A DUF2171 domain-containing protein from the Terrabacteria group poses a mixed chemical problem. The site considered here combines hydrophobic side chains, acidic side chains and exposed backbone, spread over loops, strands and helices. A binder that covers the oily parts also takes water away from their polar neighbours, and must offset that cost. The candidate is a helical minibinder of 88 residues.

Target sequence: MFDDETPVAWQAVPRHAPVVASDGTEIGTAESILGDEAEDIFHGVAVKLSDDGKTVEIAAARIKKMTKQHIVTDLTPDDAKVLPLYRAS

Starting binder sequence: SLIARMREAALRTLLNAVAFNAFNIRLMIQQGPSRGFKRRSKRYLRRMRREIRRQAAQVDSPDLQAYARDVLAAINEVLALLEKLPPD

The predicted pose of the binder on its target:
């Protein structure tokens, strides 16, 4: 999926990049890239859902690819409906 | 059993996260790593290698065992690339 796009490290993913489900359905946009800058470890993405505008967290374990144009997940569209709400600290 | 399913889910979550972070480290090697990157990346990968081995020992799934071997191989490949970088 999006194999013509160059993968980028999590530090280079633009804000508001579209986030897509495993079938290519857009499920929302990235509000924040969640990483430990001191350790260079990617933890996940805070995503504003298209359906209801809630912000949820998608863990790194569910992210398959990041480019400058898309964040690709292994979530089904139904999985996106049950994600935990993101709490900013 | 419930415990076995929990261990399988935990290992799959770990393997997914580590595979993706190992891929990110590989990209950073190509893009010009920051100060301290070699040391931090080696520490992370070695710690995750130990944890994967520990969790895989508690899981009987052949598919997860194969996946764990693939991720461990990827870790070792990235560690080898890191060794070629100049010292931090």
């Amino acid at each position: 999926m999006f194999d013509d796009e160059t993968p980028v490290a999590w530090q280079a993913v633009p804000r508001h990049a579209p986030v897509v489900a495993s079938d290519g359905t857009e499920i929302g946009t990235a509000e924040s890239i969640l990483g430990d800058e001191a350790e260079d470890i990617f933890h996940g993405v805070a995503v504003k859902l298209s359906d209801d505008g809630k912000t949820v967290e998608i863990a790194a374990a569910r992210i398959k690819k990041m480019t400058k144009q898309h964040i690709v997940t292994d979530l089904t569209p139904d999985d996106a409906k049950v994600l935990p709400l993101y709490r900013a600290s | 059993s419930l415990i076995a399913r929990m261990r399988e889910a935990a290992l799959r979550t770990l393997l997914n996260a580590v595979a993706f972070n190992a891929f990110n480290i590989r990209l950073m090697i190509q893009q010009g790593p920051s100060r301290g990157f070699k040391r931090r990346s080696k520490r992370y990968l070695r710690r995750m290698r130990r944890e994967i081995r520990r969790q895989a020992a508690q899981v009987d799934s052949p598919d997860l065992q194969a996946y764990a071997r693939d991720v461990l191989a990827a870790i070792n490949e990235v560690l080898a690339l890191l060794e070629k970088l100049p010292p931090d």

Every structure and binding effect described here is a computational prediction, not a measurement.

At the start, the binder's first helix sets Asn16 and Ala17 against target Ala61, Phe20 and Asn21 around target Phe42, and Phe23, Asn24, Leu27 and Met28 along the target stretch from Pro7 to Trp10. Its second helix presents Arg40, Arg43 and Tyr44 to the target stretch from Ala38 to Ile41. All mutations are in the binder, and each variant is compared with the parent sequence, meaning the best design so far.

In which direction, if any, does L27E change binding to the target?

Result: Downward; predicted binding deteriorates. Binder Leu27 rests against Pro7, Val8 and Ala9 in a target loop. The variant cannot be placed reliably, so its contacts are unknown, but a carboxylate would probably pay to shed water beside these nonpolar side chains without finding a compensating charge. Leu27 stays.

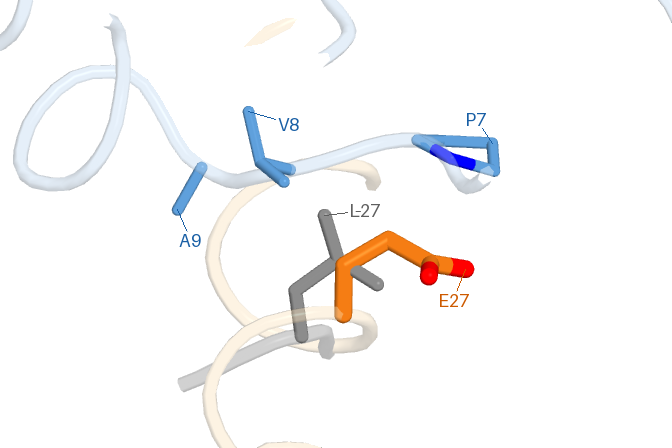
L27E beside target Pro7, Val8 and Ala9, with the old side chain in gray, the new one in orange and target residues in blue. Only one of the repeated predictions is pictured each time, with dashes for its possible hydrogen bonds; only those that persist from model to model count as bonds in the text.

Does R40Y reduce the binder's affinity for the target?

Result: Yes, computed affinity decreases. Binder Arg40 hydrogen-bonds to the backbone of target Ala38, lies against Glu39 and forms a salt bridge with Asp40. No dependable pose emerges with tyrosine, whose neutral ring is presumably a poor substitute for a flexible cation at this acidic patch. The mutation is dropped.

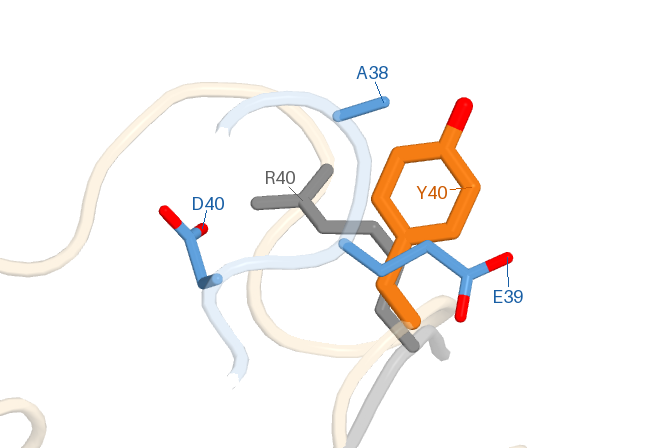
R40Y with target Ala38, Glu39 and Asp40.

Does the R40V variant lose or gain affinity relative to the parent sequence?

Result: It is predicted to lose affinity. Its placement is also uncertain. Valine is short and uncharged, so it can supply neither arginine's salt bridge nor its side-chain hydrogen bond, and its branching is less suited to a helix. Arg40 remains.

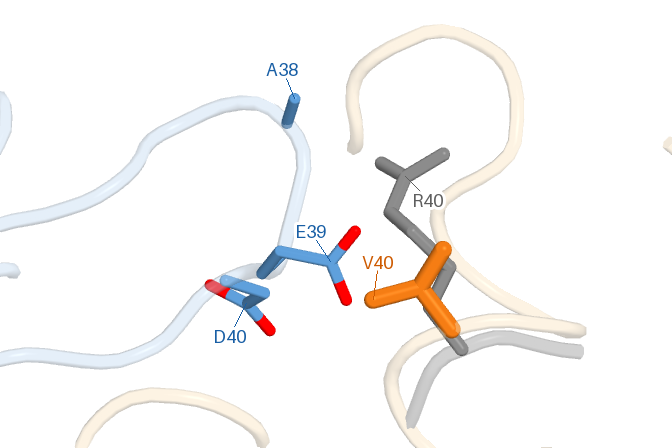
R40V near target Ala38, Glu39 and Asp40.

Is binding increased, decreased or unchanged by N16D+N24Y?

Result: Greatly decreased, in the prediction. Binder Asn16 and Asn24 hydrogen-bond to the target backbone at Ala61 and Trp10, respectively. Aspartate lacks the amide's hydrogen-bond donor, while tyrosine may be too bulky to sit so near the backbone. With no trustworthy pose and both changes made together, neither can be singled out, and neither is kept.

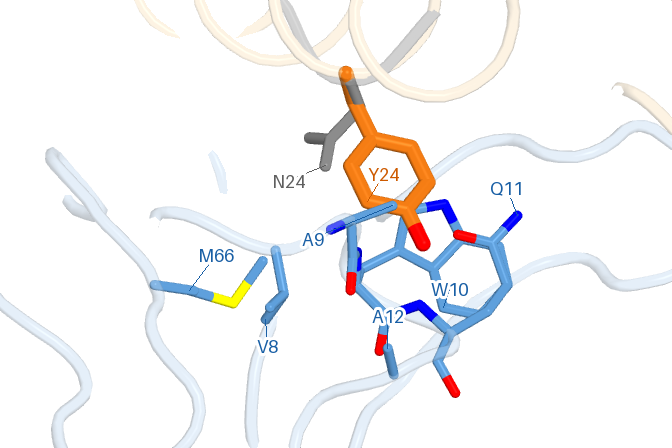
N24Y, with the variant laid onto the earlier design's pose, near target Val8 through Ala12 and Met66.

Were the binder to carry M28R, how would it fare against the target?

Result: It is expected to fare far better than the parent sequence. Binder Met28 touches target Ala9, whereas Arg28 forms a salt bridge with target Asp40. The gain plausibly comes from giving the first helix its own electrostatic link to the acidic patch. M28R enters the parent sequence.

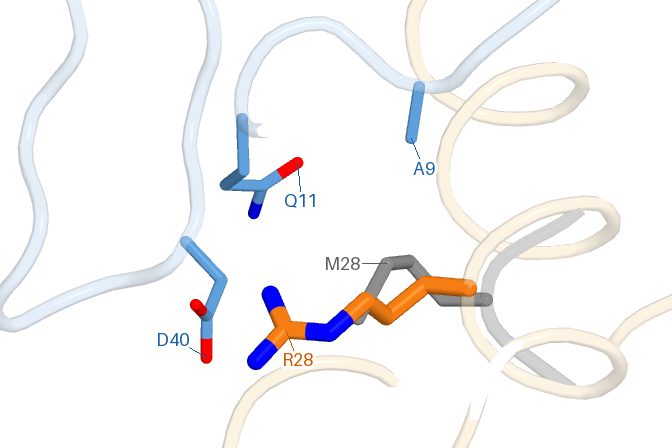
M28R with target Ala9, Gln11 and Asp40.

Which way, if at all, does binding move in the S41R variant?

Result: Sharply downward, as modelled. Binder Ser41, on the second helix, has no lasting contact with the target. Arg41 lies against target Asp40 and forms a salt bridge to it, but binder Arg40 loses its own bridge to that residue. The new interaction thus replaces an existing one, although that exchange need not be the cause of the decline. Ser41 stays.

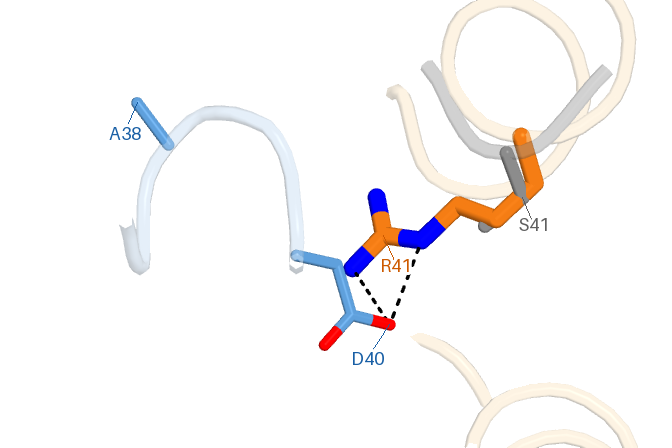
S41R near target Ala38 and Asp40.

Does F20I weaken the binder's hold on the target?

Result: No, predicted affinity increases. Binder Phe20 spreads across target Phe42 and the run from Ile63 to Met66. Ile20 keeps Phe42 and Met66, leaves the others and reaches Ala60. Nearby, binder Asn24 gains contact with target Ala9 but loses its hydrogen bond to the Trp10 backbone. A compact hydrophobic side chain may fit here better than a broad ring, even while touching less of the target. F20I is carried forward with M28R.

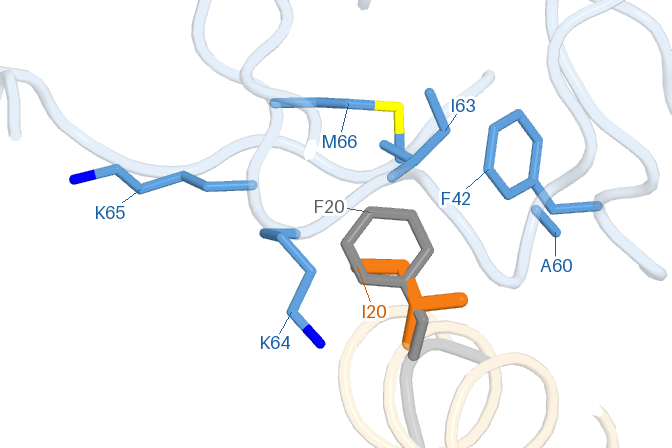
F20I among target Phe42, Ala60 and Ile63 through Met66.

Relative to the parent sequence, does R28A lose or gain affinity?

Result: It loses computed affinity. In this parent sequence, Arg28 both touches target Ala9 and pairs with target Asp40. Alanine holds no persistent contact, which suggests that this position needs a side chain long enough to reach the target. R28A is discarded.

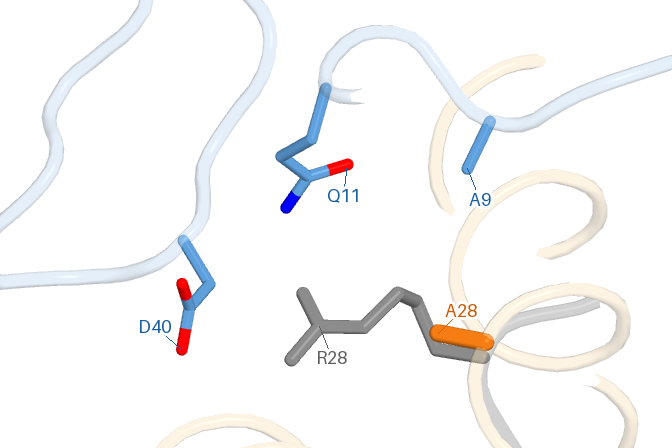
R28A with target Ala9, Gln11 and Asp40.

Does I20Y+N21W leave binding increased, decreased or unchanged?

Result: Predicted binding is greatly decreased. Binder Ile20 sits against target Phe42, Ala60 and Met66, and binder Asn21 hydrogen-bonds to the Phe42 backbone. The variant has no well-defined placement. Adjacent large aromatic residues could overcrowd this region and disrupt the hydrogen bond, but their separate effects are unresolved. The parent sequence stands.

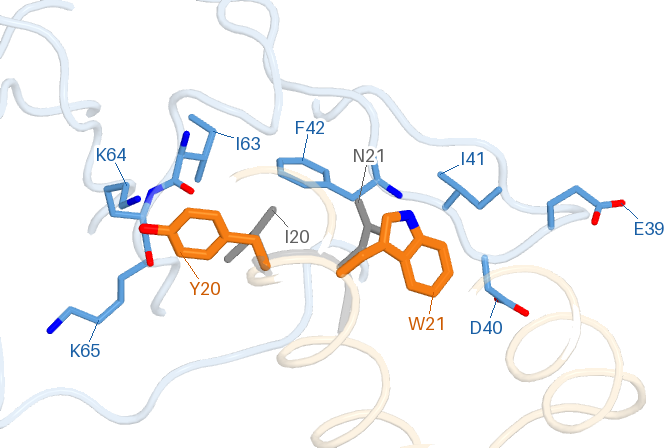
I20Y+N21W, laid onto the earlier design's pose, near target Glu39 through Phe42 and Ile63 through Lys65.

How would a binder carrying L27Q compare with the parent sequence?

Result: It is expected to bind far worse. Gln27 retains contact with target Ala9 but gives up leucine's contacts with Pro7 and Val8, and binder Arg28 comes away from Ala9. Gains elsewhere do not compensate: binder Asn24 recovers its bond to the target Trp10 backbone, and binder Phe37 and Arg40 settle against target Asp40 and Ala38, respectively. Since even a neutral polar residue does poorly, hydrophobic cover of this loop appears to matter. Leu27 is retained.

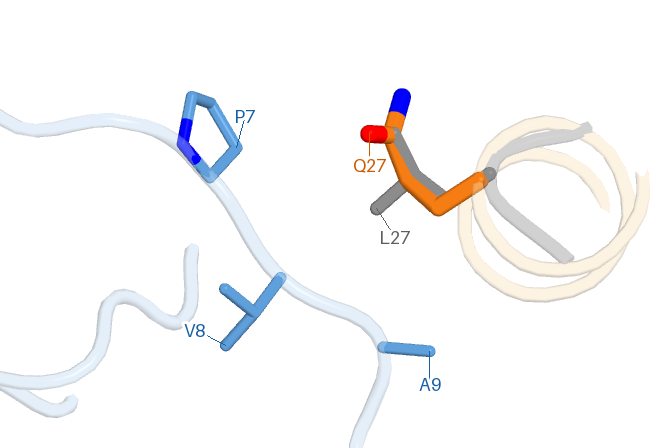
L27Q beside target Pro7, Val8 and Ala9.

For the R40L variant, what is the direction of any change in binding?

Result: Downward; modelled binding deteriorates. Leu40 only grazes target Ala38 and Glu39, without arginine's backbone hydrogen bond or its salt bridge to Asp40. Leucine suits a helix well, so the likelier defect, shared with tyrosine and valine, is the loss of arginine's charged tip. Arg40 is kept.

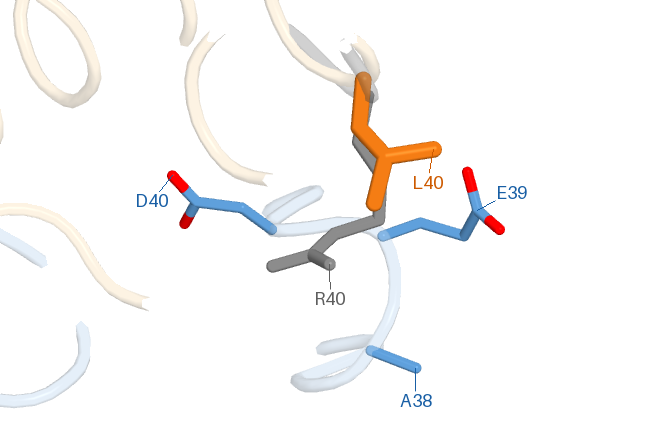
R40L with target Ala38, Glu39 and Asp40.

Does Y44W lower affinity for the target?

Result: No, predicted affinity holds about steady. Tyr44, on the binder's second helix, leans on target Ile41, and tryptophan does the same. Either ring seems able to cover that side chain, and the larger one finds no new partner. The parent sequence keeps tyrosine.

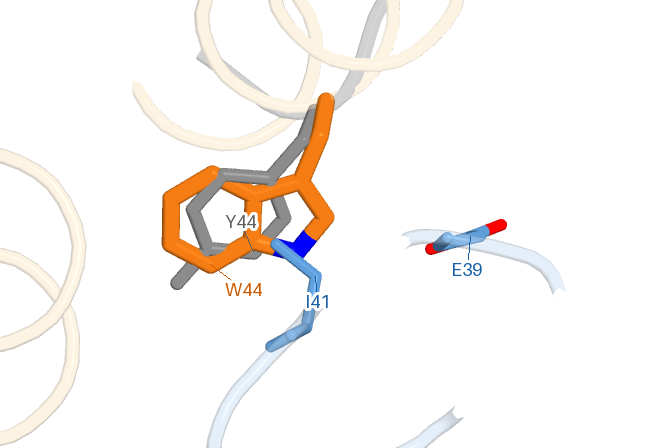
Y44W near target Glu39 and Ile41.

Does the A17E variant gain affinity or lose it?

Result: Neither a clear gain nor a clear loss is predicted. Binder residue 17 touches target Ala61 whether it is alanine or glutamate. The base of the side chain may provide the contact while the carboxylate stays in water, which would explain why a charge is tolerated here. A17E is not adopted.

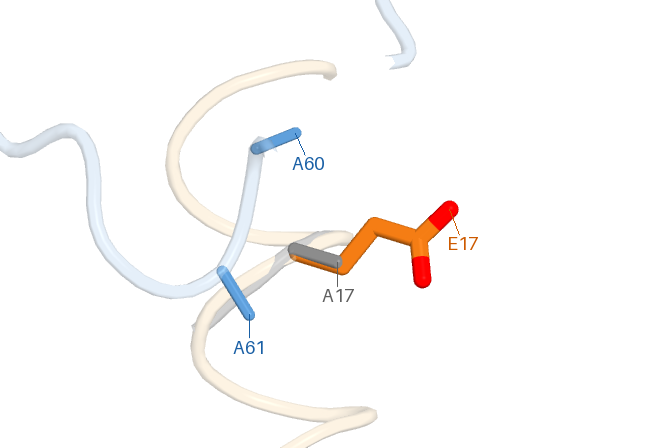
A17E beside target Ala60 and Ala61.

With N21Y, is binding best classed as increased, decreased or unchanged?

Result: Decreased, by a large computed margin. Binder Asn21 both touches target Phe42 and hydrogen-bonds to its backbone, while the tyrosine variant yields no reliable complex. A long, rigid phenol probably cannot reproduce the small amide's close approach. This also makes N21W a plausible contributor to the earlier I20Y+N21W decline. Asn21 stays.

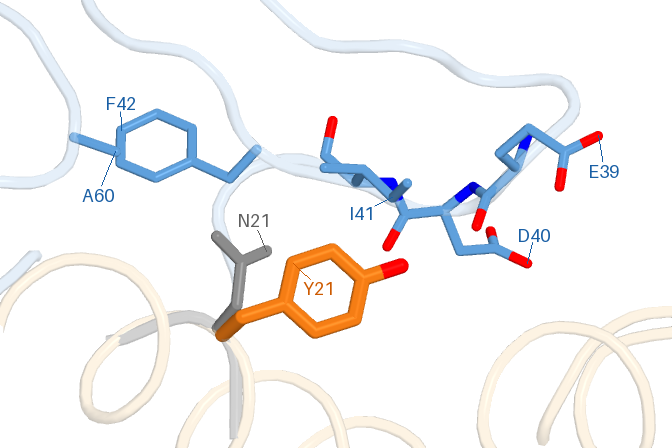
N21Y, laid onto the earlier design's pose, near target Glu39 through Phe42 and Ala60.

Were the binder to carry L27K+F37V, how would it fare?

Result: Far worse than the parent sequence, by prediction. Binder Leu27 covers target Pro7 through Ala9, whereas Phe37, on the binder's second helix, only brushes target Asp40. The variant's pose is unresolved. A penalty for lysine would agree with the other polar replacements of Leu27, but F37V may contribute too. Both are dropped.

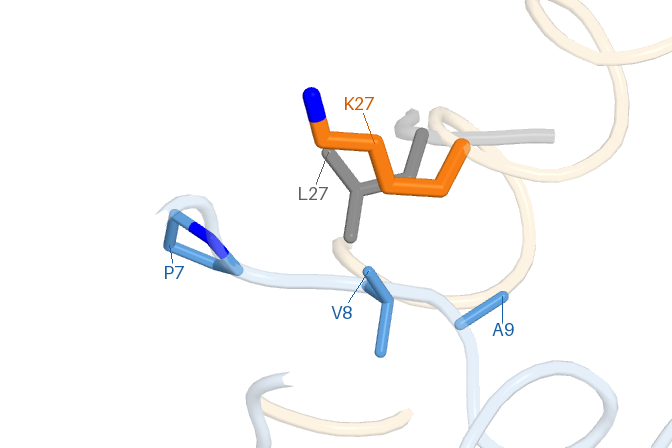
L27K beside target Pro7, Val8 and Ala9.

In which direction, if any, does N24Q+R28M shift binding?

Result: Upward; predicted binding improves. Binder Asn24 touches target Ala9 and Trp10. Gln24, longer by a methylene, keeps those contacts, reaches Met66 and hydrogen-bonds to the backbone of Val8 and Trp10. Binder Met28 rests against target Asp40, giving up arginine's salt bridge and Ala9 contact. Binder Ile20 and Leu27 also lose touch with target Met66 and Ala9, respectively. The new backbone bonds may outweigh these losses, but the improvement can be assigned only to the pair. Both mutations enter the parent sequence.

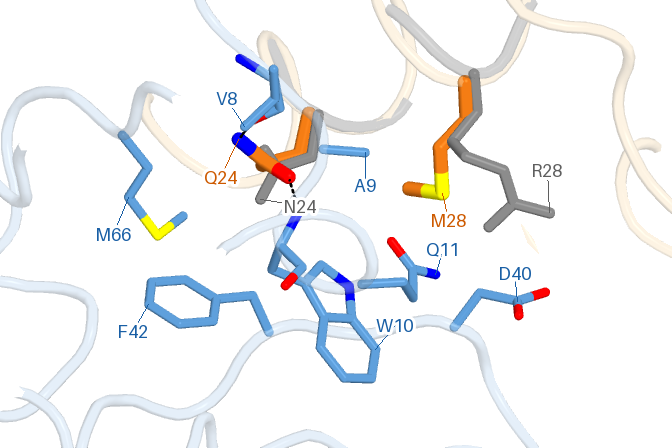
N24Q+R28M with target Val8 through Gln11, Asp40, Phe42 and Met66.

Does M28R+S41R reduce the binder's affinity?

Result: Yes, modelled affinity decreases. Arg28 replaces methionine's contact with target Asp40 by a salt bridge. Arg41, unlike serine, touches Asp40 and hydrogen-bonds to the target backbone at Glu39 and Asp40. Binder Arg40 again loses its salt bridge, hinting that the arginines compete for one carboxylate, though the pair does not reveal what M28R alone would do here. Neither is kept.

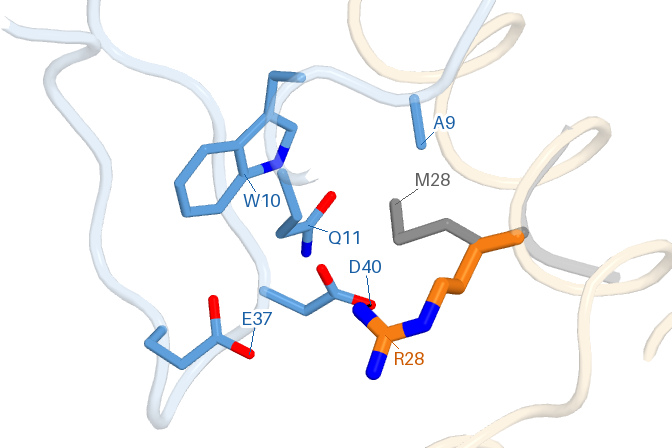
M28R near target Ala9, Trp10, Gln11, Glu37 and Asp40.

Does A17E+S41R lose or gain affinity against the parent sequence?

Result: It is predicted to lose affinity. Glu17 preserves alanine's contact with target Ala61, while Arg41 adds contact with target Asp40 and a hydrogen bond to the Glu39 backbone. A17E makes little difference in an earlier background, so S41R is the likelier cause. The parent sequence is unchanged.

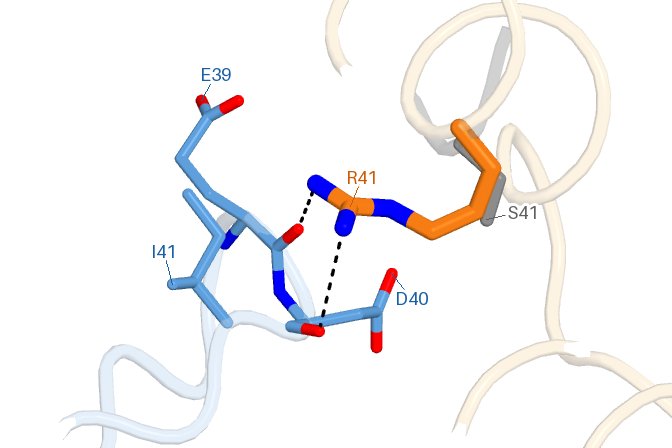
S41R with target Glu39, Asp40 and Ile41.

Is binding increased, decreased or unchanged by S41R alone in the current parent sequence?

Result: Decreased, in the prediction. Where Ser41 has no stable partner, Arg41 touches target Asp40 and bonds to the backbone of Glu39 and Asp40. Binder Arg40 keeps its salt bridge this time, so losing that bridge cannot account for every S41R outcome. The contacts do not explain this decline. Ser41 stays.

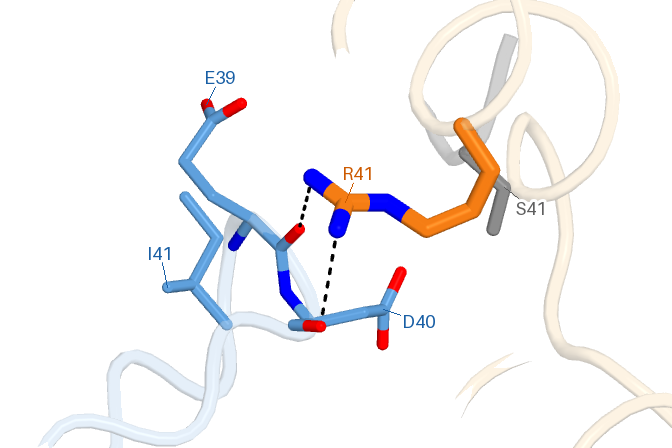
S41R beside target Glu39, Asp40 and Ile41.

The best design overall is the one produced by N24Q+R28M. Because position 28 returns to methionine, it differs from the start only by F20I+N24Q. It is predicted to bind far better than the starting design, and its interface is modelled with confidence.

Final binder sequence: SLIARMREAALRTLLNAVAINAFQIRLMIQQGPSRGFKRRSKRYLRRMRREIRRQAAQVDSPDLQAYARDVLAAINEVLALLEKLPPD

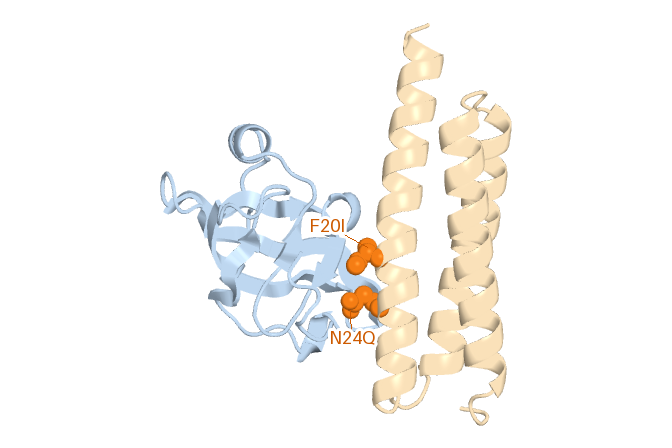
The whole final complex, with the target in pale blue, the binder in pale orange and the side chains changed by F20I+N24Q as orange spheres.

On the binder's first helix, the predictions favor amides facing target backbone and hydrophobic side chains beside them. Asn16 bonds to target Ala61, Asn21 to target Phe42, and Gln24 to target Val8 and Trp10. Compact Ile20 suits target Phe42 and Ala60, while Leu27 covers target Pro7 and Val8, with binder Phe23 also touching Pro7. Binder position 28 appears to need length: arginine is favored alongside Asn24, and methionine serves alongside Gln24 in the best design.

On the second helix, the predictions favor Arg40 at the target's acidic Glu39 and Asp40, accompanied by the salt bridge from binder Arg43 to Glu39, which no variant tests. Either tyrosine or tryptophan at binder position 44 can cover target Ile41, and back on the first helix, position 17 accepts alanine or glutamate. The changes the predictions disfavor are polar or charged residues at binder position 27, uncharged replacements for Arg40, large aromatics at 21 and possibly 24, and arginine at 41, however attractive its added contacts look.